Side-chain swaps in a minibinder against Exosporium protein C

The target is Exosporium protein C from Cohnella.

Target sequence: MTTLLAYNATVVTPITDGVQINVPQTPAGVGIATVIVNVPNVVPRYVEIRATVGIRGDEGTGQYLFRLFRGTTEIYYSLLGAEAGFEKFYLNTIQKTDGNAAPGPHAYTLSIEKFTPDLSLTVIGPVEISASVYG

Starting binder sequence: GMYYPAMKRGGMTVAEMEQFLRDLLEEHRQAIEANKKKDSPLAARLRRLYAYHLRNFFEFLADVAQDNQ

A model of the two together, with the target as the first chain:
Amino acid sequence: MTTLLAYNATVVTPITDGVQINVPQTPAGVGIATVIVNVPNVVPRYVEIRATVGIRGDEGTGQYLFRLFRGTTEIYYSLLGAEAGFEKFYLNTIQKTDGNAAPGPHAYTLSIEKFTPDLSLTVIGPVEISASVYG
Amino acid sequence: GMYYPAMKRGGMTVAEMEQFLRDLLEEHRQAIEANKKKDSPLAARLRRLYAYHLRNFFEFLADVAQDNQ
């Protein structure tokens, strides 16, 4: 039987326009949410990470990317597109199962960066991240 | 900051959370040092993450200080 062993969540803002975070040009992103969860020393164990991020395209059209880190280790990324026209509001969801976390506390951090230089976009919310540990 | 409530929800003491956050910052500092080249994409990402975690750490310390008053 798989059991929920631990849980934590960080709600940065639950609403659109609850934050205003400019999205920087690759290769350096900006951290937007972190959740800290304690992983029990059991086998098997895994962590399900979920996040929701609202963004607005401010100018241009192009690509941007989320990265997820456990501590300093990148464990996930996703590439997306955005525009500033009619379809300028985006609600993005990420999900990652991490089977490689050692026992003990871990920080899972989501970052965002843009690839296309002429694209301008802003994280406006909602922004939330959670971690659920199963074993 | 958001880490003080998360500490309580996660069942950590202030000392445990502070030590964890200091270790997290040191891990980033060591990773940045290991990747010194300014043009390295990894080092650039680590520097940005370090700045993010450092800000959150100071917000946590401020919350701890206020709670102790």

All structures and binding outcomes described here are computed predictions, and none has been measured.

1. The starting binder is the first template, and this variant swaps E to N at position 27 and R to Y at position 45. E27, in helix 2, hydrogen-bonds to target T72. R45, in helix 3, bonds to the backbone of target P27 and lies against the like-charged target R67. The variant's predicted affinity comes out far behind the template's. N27 only grazes T72, while Y45 packs broadly and hydrogen-bonds to target S111 and E113. These contacts do not readily explain so large a drop.

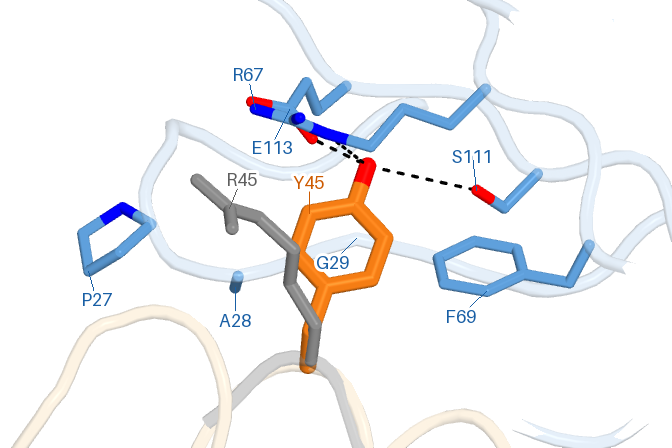
R to Y at position 45, with the old side chain gray, the new one orange, and target residues including R67, S111 and E113 blue. Throughout, dashed lines are the polar contacts of just the one model drawn; the text follows the consensus of the predictions, so the two can differ.

2. Helix 3 takes two swaps, L to K at position 46 and L to E at position 49. The leucines rest on target T72 and F69, respectively. Carrying both swaps, the binder forms a far weaker predicted interaction than the template. It cannot be placed reliably on the target, so its contacts are unknown. Burying charge where leucine sat is a plausible cost.

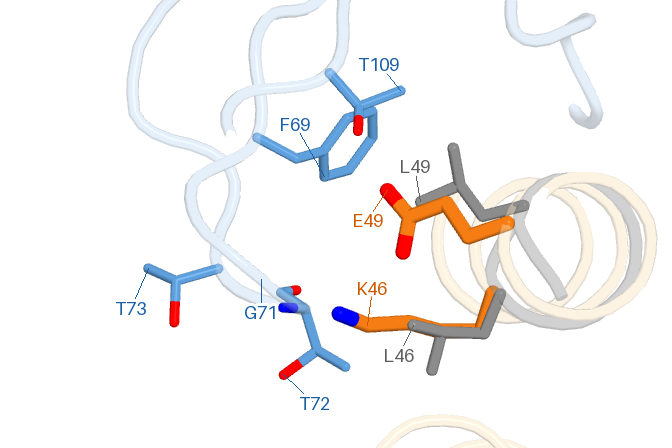
L to K at position 46 and L to E at position 49, laid onto the template's pose near target F69 and T72.

3. In helix 1, the swaps are A to Q at position 6 and G to Q at position 10. A6 makes a backbone hydrogen bond to target N8, which G10 hardly reaches. The pair is a predicted gain for binding and becomes the template. Q6 keeps that bond and adds others to target T10 and the backbone of target T34 and I36. Q10 bonds to the backbone of target Y7 and N38 and lies against target V37. The longer side chains probably help by reaching across to these strands, though their contributions cannot be separated.

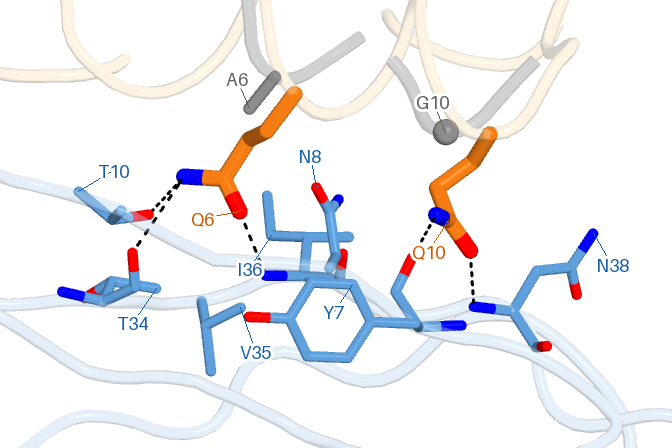
A to Q at position 6 and G to Q at position 10, beside target Y7, N8, T10, T34, I36 and N38.

4. This variant swaps R to H at position 9 and L to I at position 46. R9, in helix 1, hydrogen-bonds to target N8 and the backbone of target A9, while L46 touches target T72. The binder is predicted to underperform the template. H9 only brushes N8, and I46 holds no lasting contact. Histidine probably lacks arginine's reach, but either swap could contribute.

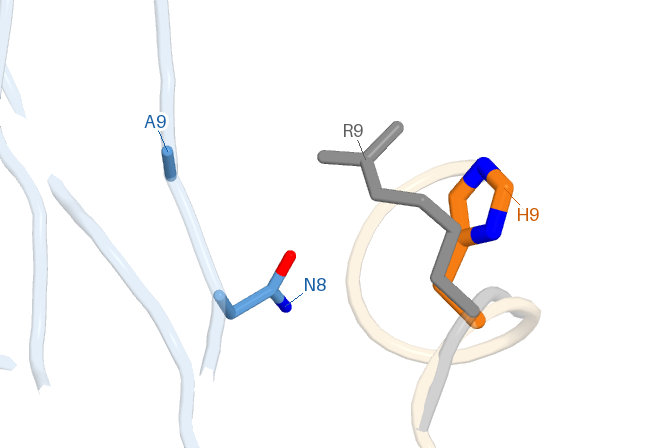
R to H at position 9, beside target N8 and A9.

5. Next come R to M at position 9 and L to V at position 49. R9 bonds to target N8 and A9, and L49 sits against target F69 and T109. With these swaps, engagement is expected to be greatly impaired. M9 touches N8 without hydrogen bonds, while V49 keeps both neighbours. The missing bonds are a likely cost, and the smaller valine may also fill its space less well.

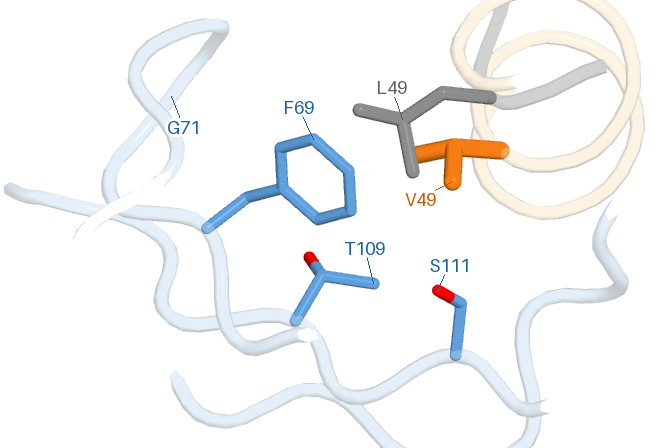
L to V at position 49, near target F69 and T109.

6. The swaps are Q to L at position 10 and H to Y at position 28. Q10 bonds to the backbone of target Y7 and N38, and H28, in helix 2, leans on the target loop at G71 and T72. Predicted affinity comes out about even, and the template stays. L10 packs against target N8, I36 and V37, and Y28 bonds to the G71 backbone. These contacts may offset glutamine's lost bonds.

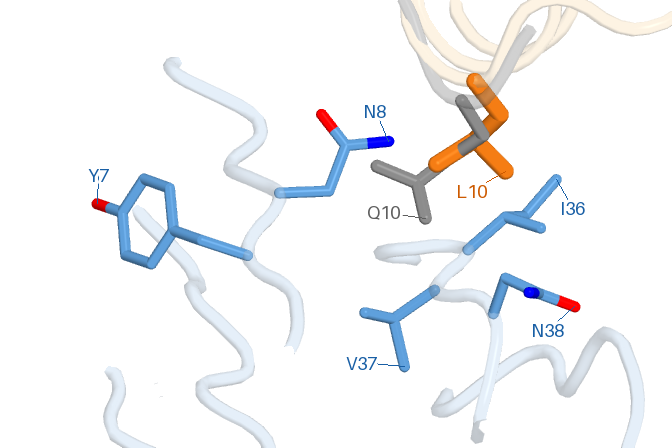
Q to L at position 10, among target N8, I36, V37 and N38.

7. Two tyrosines change, Y to F at position 3 and Y to I at position 52. Both hydrogen-bond to target T34, and Y52, in helix 3, also bonds to the backbone of target A33 and T34. The modelled interaction is far weaker than the template's. F3 keeps its packing but loses its bond, while I52 touches only target G31. Losing the hydroxyls, along with the ring at position 52, probably loosens the hold on this strand.

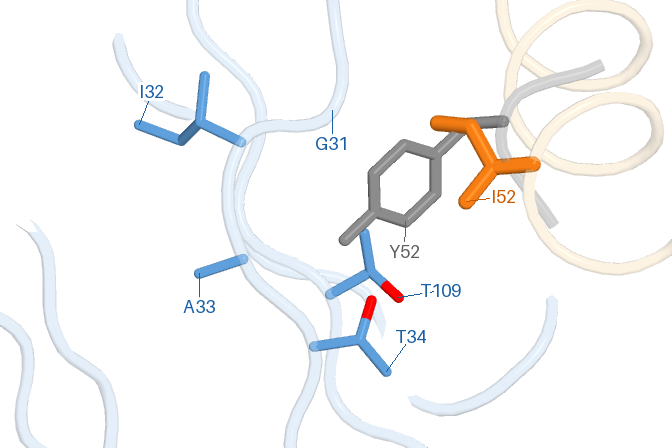
Y to I at position 52, beside target G31, A33, T34 and T109.

8. This variant swaps Q to Y at position 10 and H to Q at position 28. Q10 bridges target Y7 and N38, and H28 touches target G71 and T72. The pair is a large predicted loss for binding. Y10 keeps the N38 bond but loses Y7, Q28 touches only T72, and binder Q6 loses its bond to target N8. The bulky ring may displace helix 1, although Q28 could share the blame.

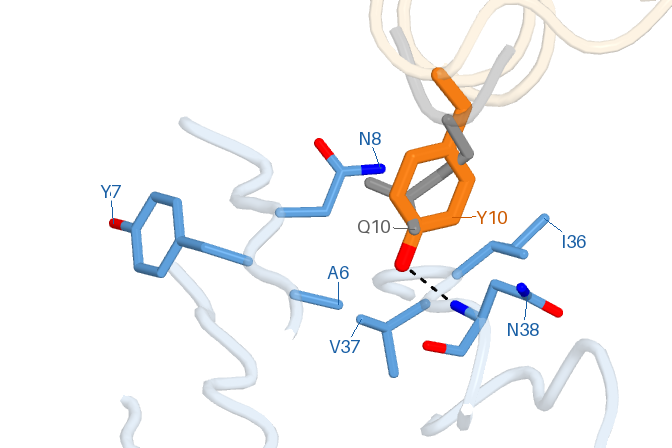
Q to Y at position 10, near target Y7, N8, V37 and N38.

9. Helix 3 takes R to Y at position 45 and R to Q at position 48. The arginines lie against target R67 and A28, respectively. The binder is predicted to roughly match the template, which is kept. Y45 again bonds to target S111 and E113, and Q48 touches target G29. Binder P41, L46 and L49 each lose a contact, which may cancel what tyrosine adds.

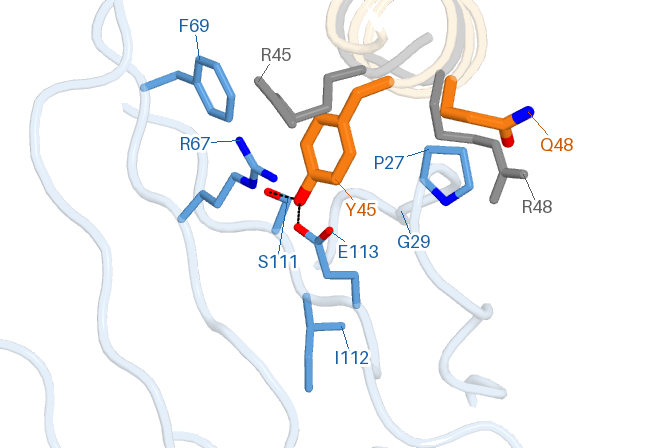
R to Y at position 45 and R to Q at position 48, near target G29, R67, S111 and E113.

10. In helix 2, the swaps are F to V at position 20 and L to M at position 21. F20 covers target I36, P105, H106 and A107, whereas L21 just skims I36. If the binder takes on both, its engagement is expected to be impaired. V20 no longer reaches H106 or A107, and M21 remains marginal. This largely nonpolar patch probably needs a side chain bigger than valine.

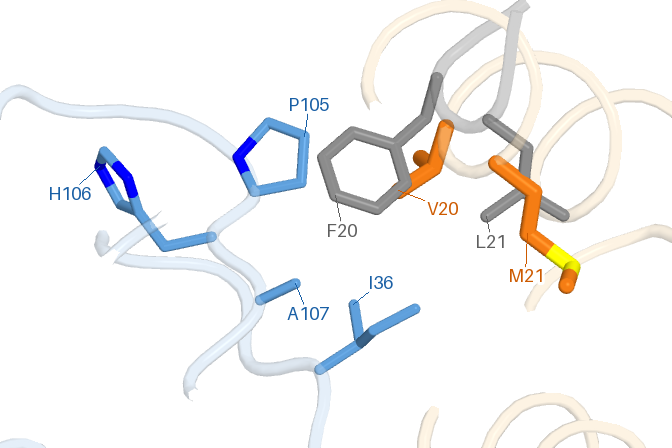
F to V at position 20 and L to M at position 21, beside target I36, P105, H106 and A107.

11. This variant swaps S to P at position 40 and R to S at position 48. S40, early in helix 3, has no stable target contact, and R48 rests on target A28. Predicted affinity comes out ahead, so both swaps enter the template. S48 keeps A28 and hydrogen-bonds to the backbone of target G29, while binder Y52 gains packing against target I32 and A33. A small polar residue may let the helix settle closer. P40 makes no steady contact but could stabilize the start of the helix.

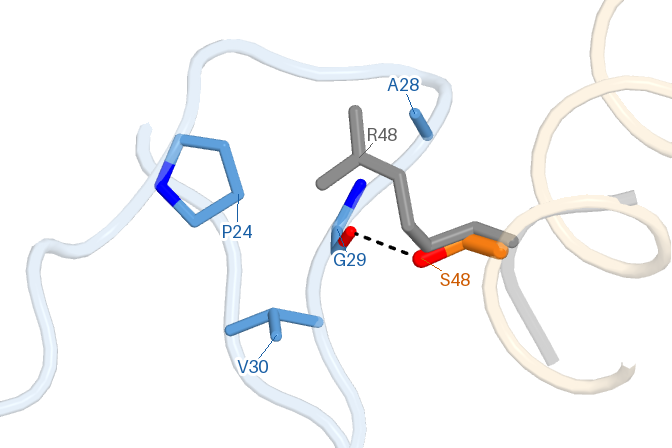
R to S at position 48, near target A28 and G29.

12. The swaps are E to D at position 27 and R to G at position 45. E27 bonds to target T72, and R45 sits beside target R67. The modelled interaction about matches that of the template, which stays. D27 scarcely reaches T72, and G45 grazes target P27 and A28. Relief of charge repulsion may balance the lost bond, or neither contact may matter much.

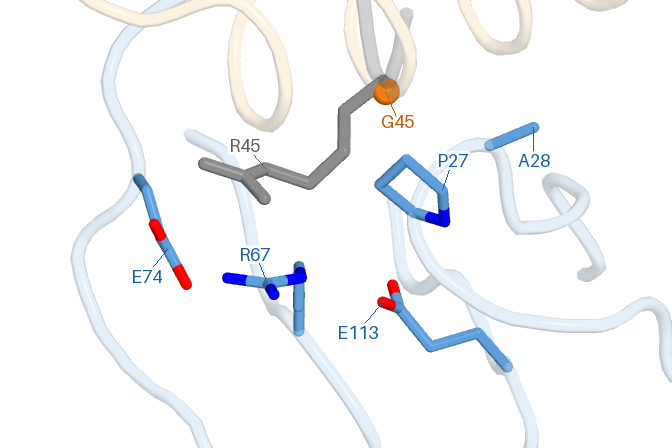
R to G at position 45, near target P27, A28 and R67.

13. Next are S to L at position 48 and Y to H at position 52. S48 bonds to target G29, and Y52 lies along target G31 through T34 and against T109. The pair is a predicted loss for binding. L48 touches target G29 and V30 without a hydrogen bond. H52 bonds to T34 and the G31 backbone but packs against G31 alone. Both the reduced ring coverage and the missing serine bond plausibly matter.

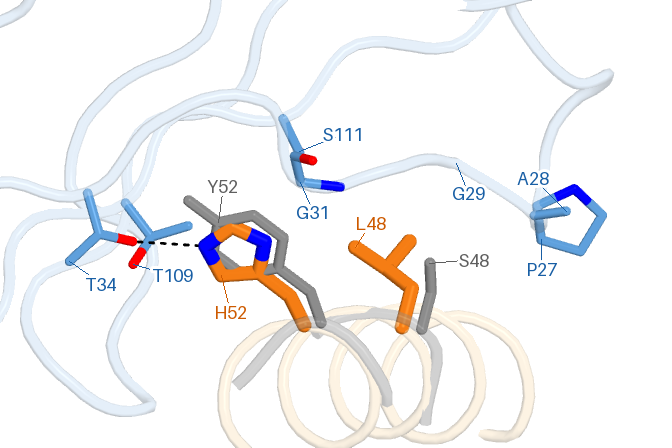
S to L at position 48 and Y to H at position 52, near target G29, G31 and T34.

14. This variant swaps Q to R at position 10 and F to A at position 20. Q10 bonds to target Y7 and N38, and F20 covers target I36 and P105 through A107. The binder is predicted to underperform the template by a wide margin. R10 touches only target N8, A20 loses the patch, and binder Y3, Q6 and M7 each lose a contact. Weakening two neighbouring sites probably unsettles this end of the interface.

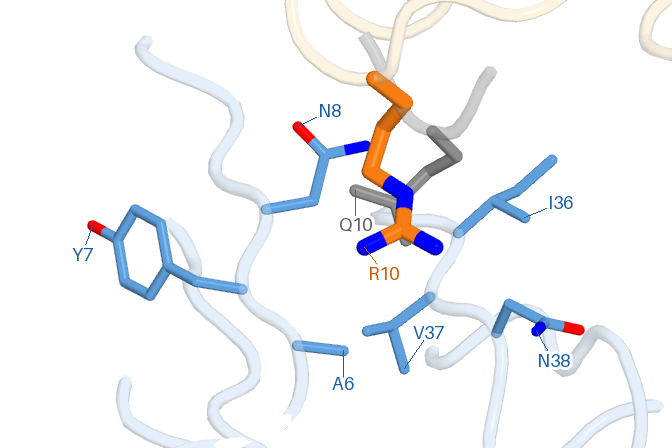
Q to R at position 10, near target Y7, N8 and N38.

15. Here Q to L at position 10 is paired with V to Q at position 64. Q10 bonds to target Y7 and N38, while V64, late in helix 3, has no regular partner on the target. Engagement is expected to be roughly preserved, and the template is unchanged. L10 again packs against target N8, I36 and V37, and Q64 stays out of the interface. This suggests that well-fitting nonpolar packing can replace the bonds at position 10.

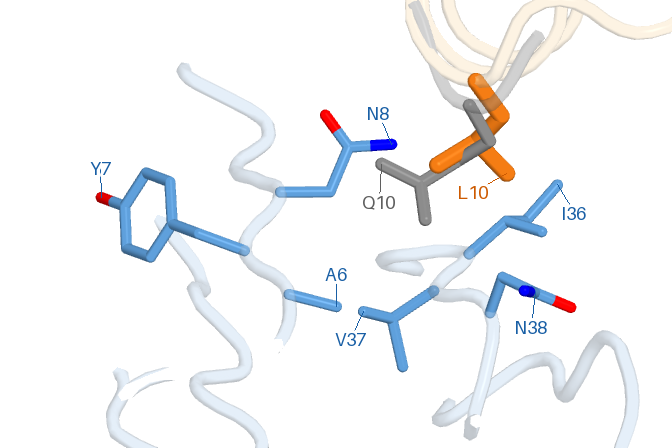
Q to L at position 10, beside target N8, I36 and V37.

16. Helix 3 takes R to W at position 45 and L to S at position 49. R45 touches target R67, and L49 touches target F69. The binder forms a far weaker predicted interaction than the template. W45 lies against target R67, F69 and S111, but S49 has no lasting contact. Since other variants tolerate changes at position 45, losing the leucine is the likelier cause, though tryptophan is not tested alone.

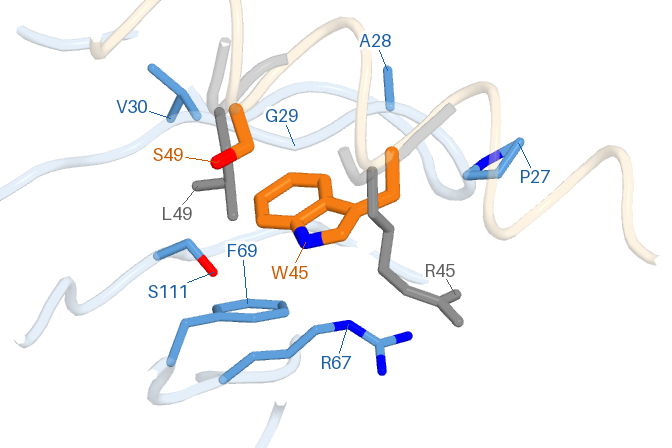
R to W at position 45 and L to S at position 49, near target R67, F69 and S111.

17. Helix 2 takes Q to R at position 19 and H to F at position 28. Q19 makes no persistent contact, and H28 rests on target T72. The pair is about binding-neutral in the prediction and is not carried forward. R19 stays clear of the target, while F28 covers target G71 and T72. This loop seems to accept a ring whether or not it is polar.

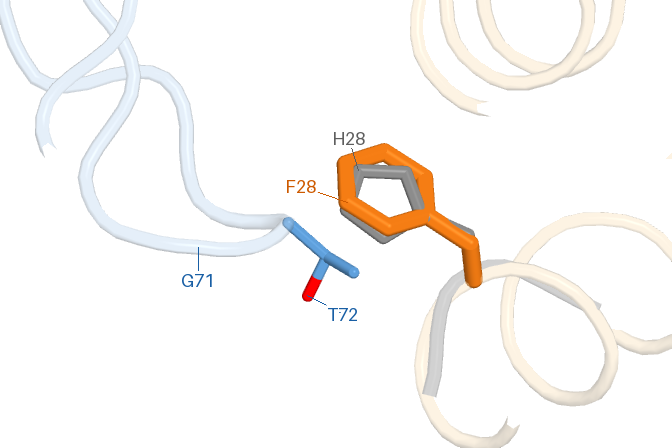
H to F at position 28, beside target G71 and T72.

18. The swaps are A to L at position 44 and L to Y at position 46, both in helix 3. A44 touches target P27, and L46 touches target T72. The binder is predicted to roughly match the template, which stays. L44 extends to target A28, and Y46 adds a bond to the T72 backbone. Binder A31 and Y52 each lose a contact, perhaps offsetting these additions.

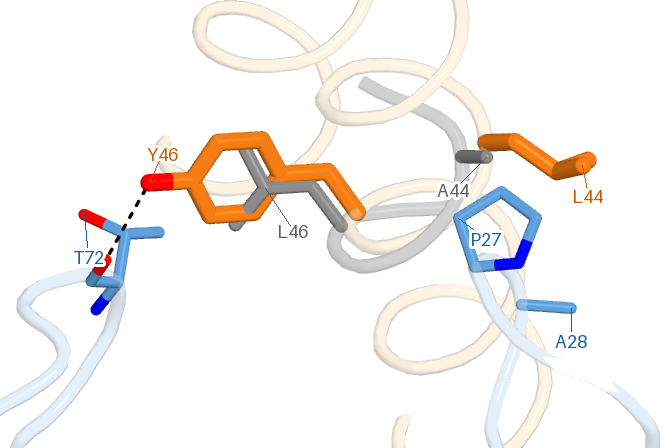
A to L at position 44 and L to Y at position 46, near target P27, A28 and T72.

19. This variant swaps Y to S at position 3 and M to I at position 12. Y3, in helix 1, bonds to target T34 and packs against target I36, while M12, in a loop, touches target P105. With these swaps, engagement is expected to be impaired. S3 loses its contacts, I12 only brushes target N38 and P105, and binder Q6 loses bonds to target N8 and T10. The tyrosine may help seat helix 1, although its effect is not isolated.

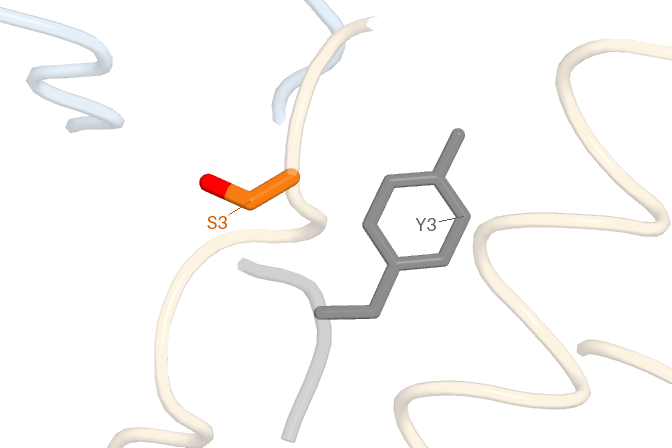
Y to S at position 3, with the old binder laid onto the new pose and no target residue near enough to draw.

The best design is variant 11, whose predicted binding is far better than that of the start. It carries A to Q at position 6, G to Q at position 10, S to P at position 40 and R to S at position 48.

Final binder sequence: GMYYPQMKRQGMTVAEMEQFLRDLLEEHRQAIEANKKKDPPLAARLRSLYAYHLRNFFEFLADVAQDNQ

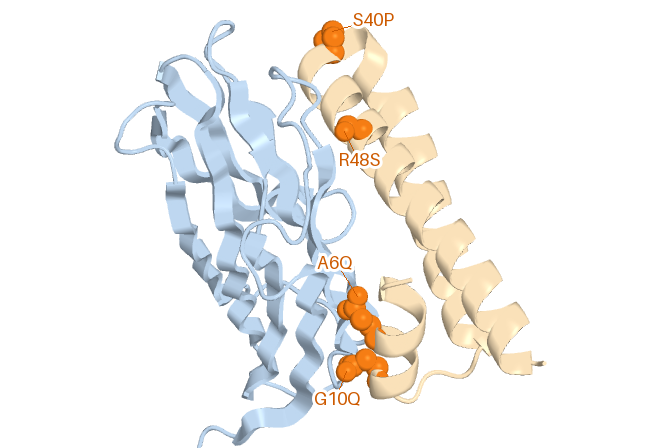
The final complex, with the target pale blue, the binder pale orange and the side chains that differ from the start as orange spheres.

Because the swaps come in pairs, preferences at single positions are inferences. Along the target strands around N8 and G31 through N38, the predictions favor binder side chains that both pack and hydrogen-bond: tyrosine at positions 3 and 52 and glutamine at 6 and 10, supported by the bonds of arginine at 9. Leucine also serves at 10. They favor phenylalanine at 20 over target I36 and P105 through A107, leucine at 49 against target F69, and serine at 48 beside target G29, together with proline at 40.

Binder position 28 accepts several rings, and positions 19, 44, 45 and 64 show room for change, though extra contacts alone do not ensure a predicted gain. The predictions argue against shrinking the aromatic residues at 3, 20 and 52, giving up the hydrogen bonds at 9, or putting a smaller or charged residue at 49. Tyrosine and arginine at 10 also warrant caution, since each appears only in a variant predicted to bind far worse.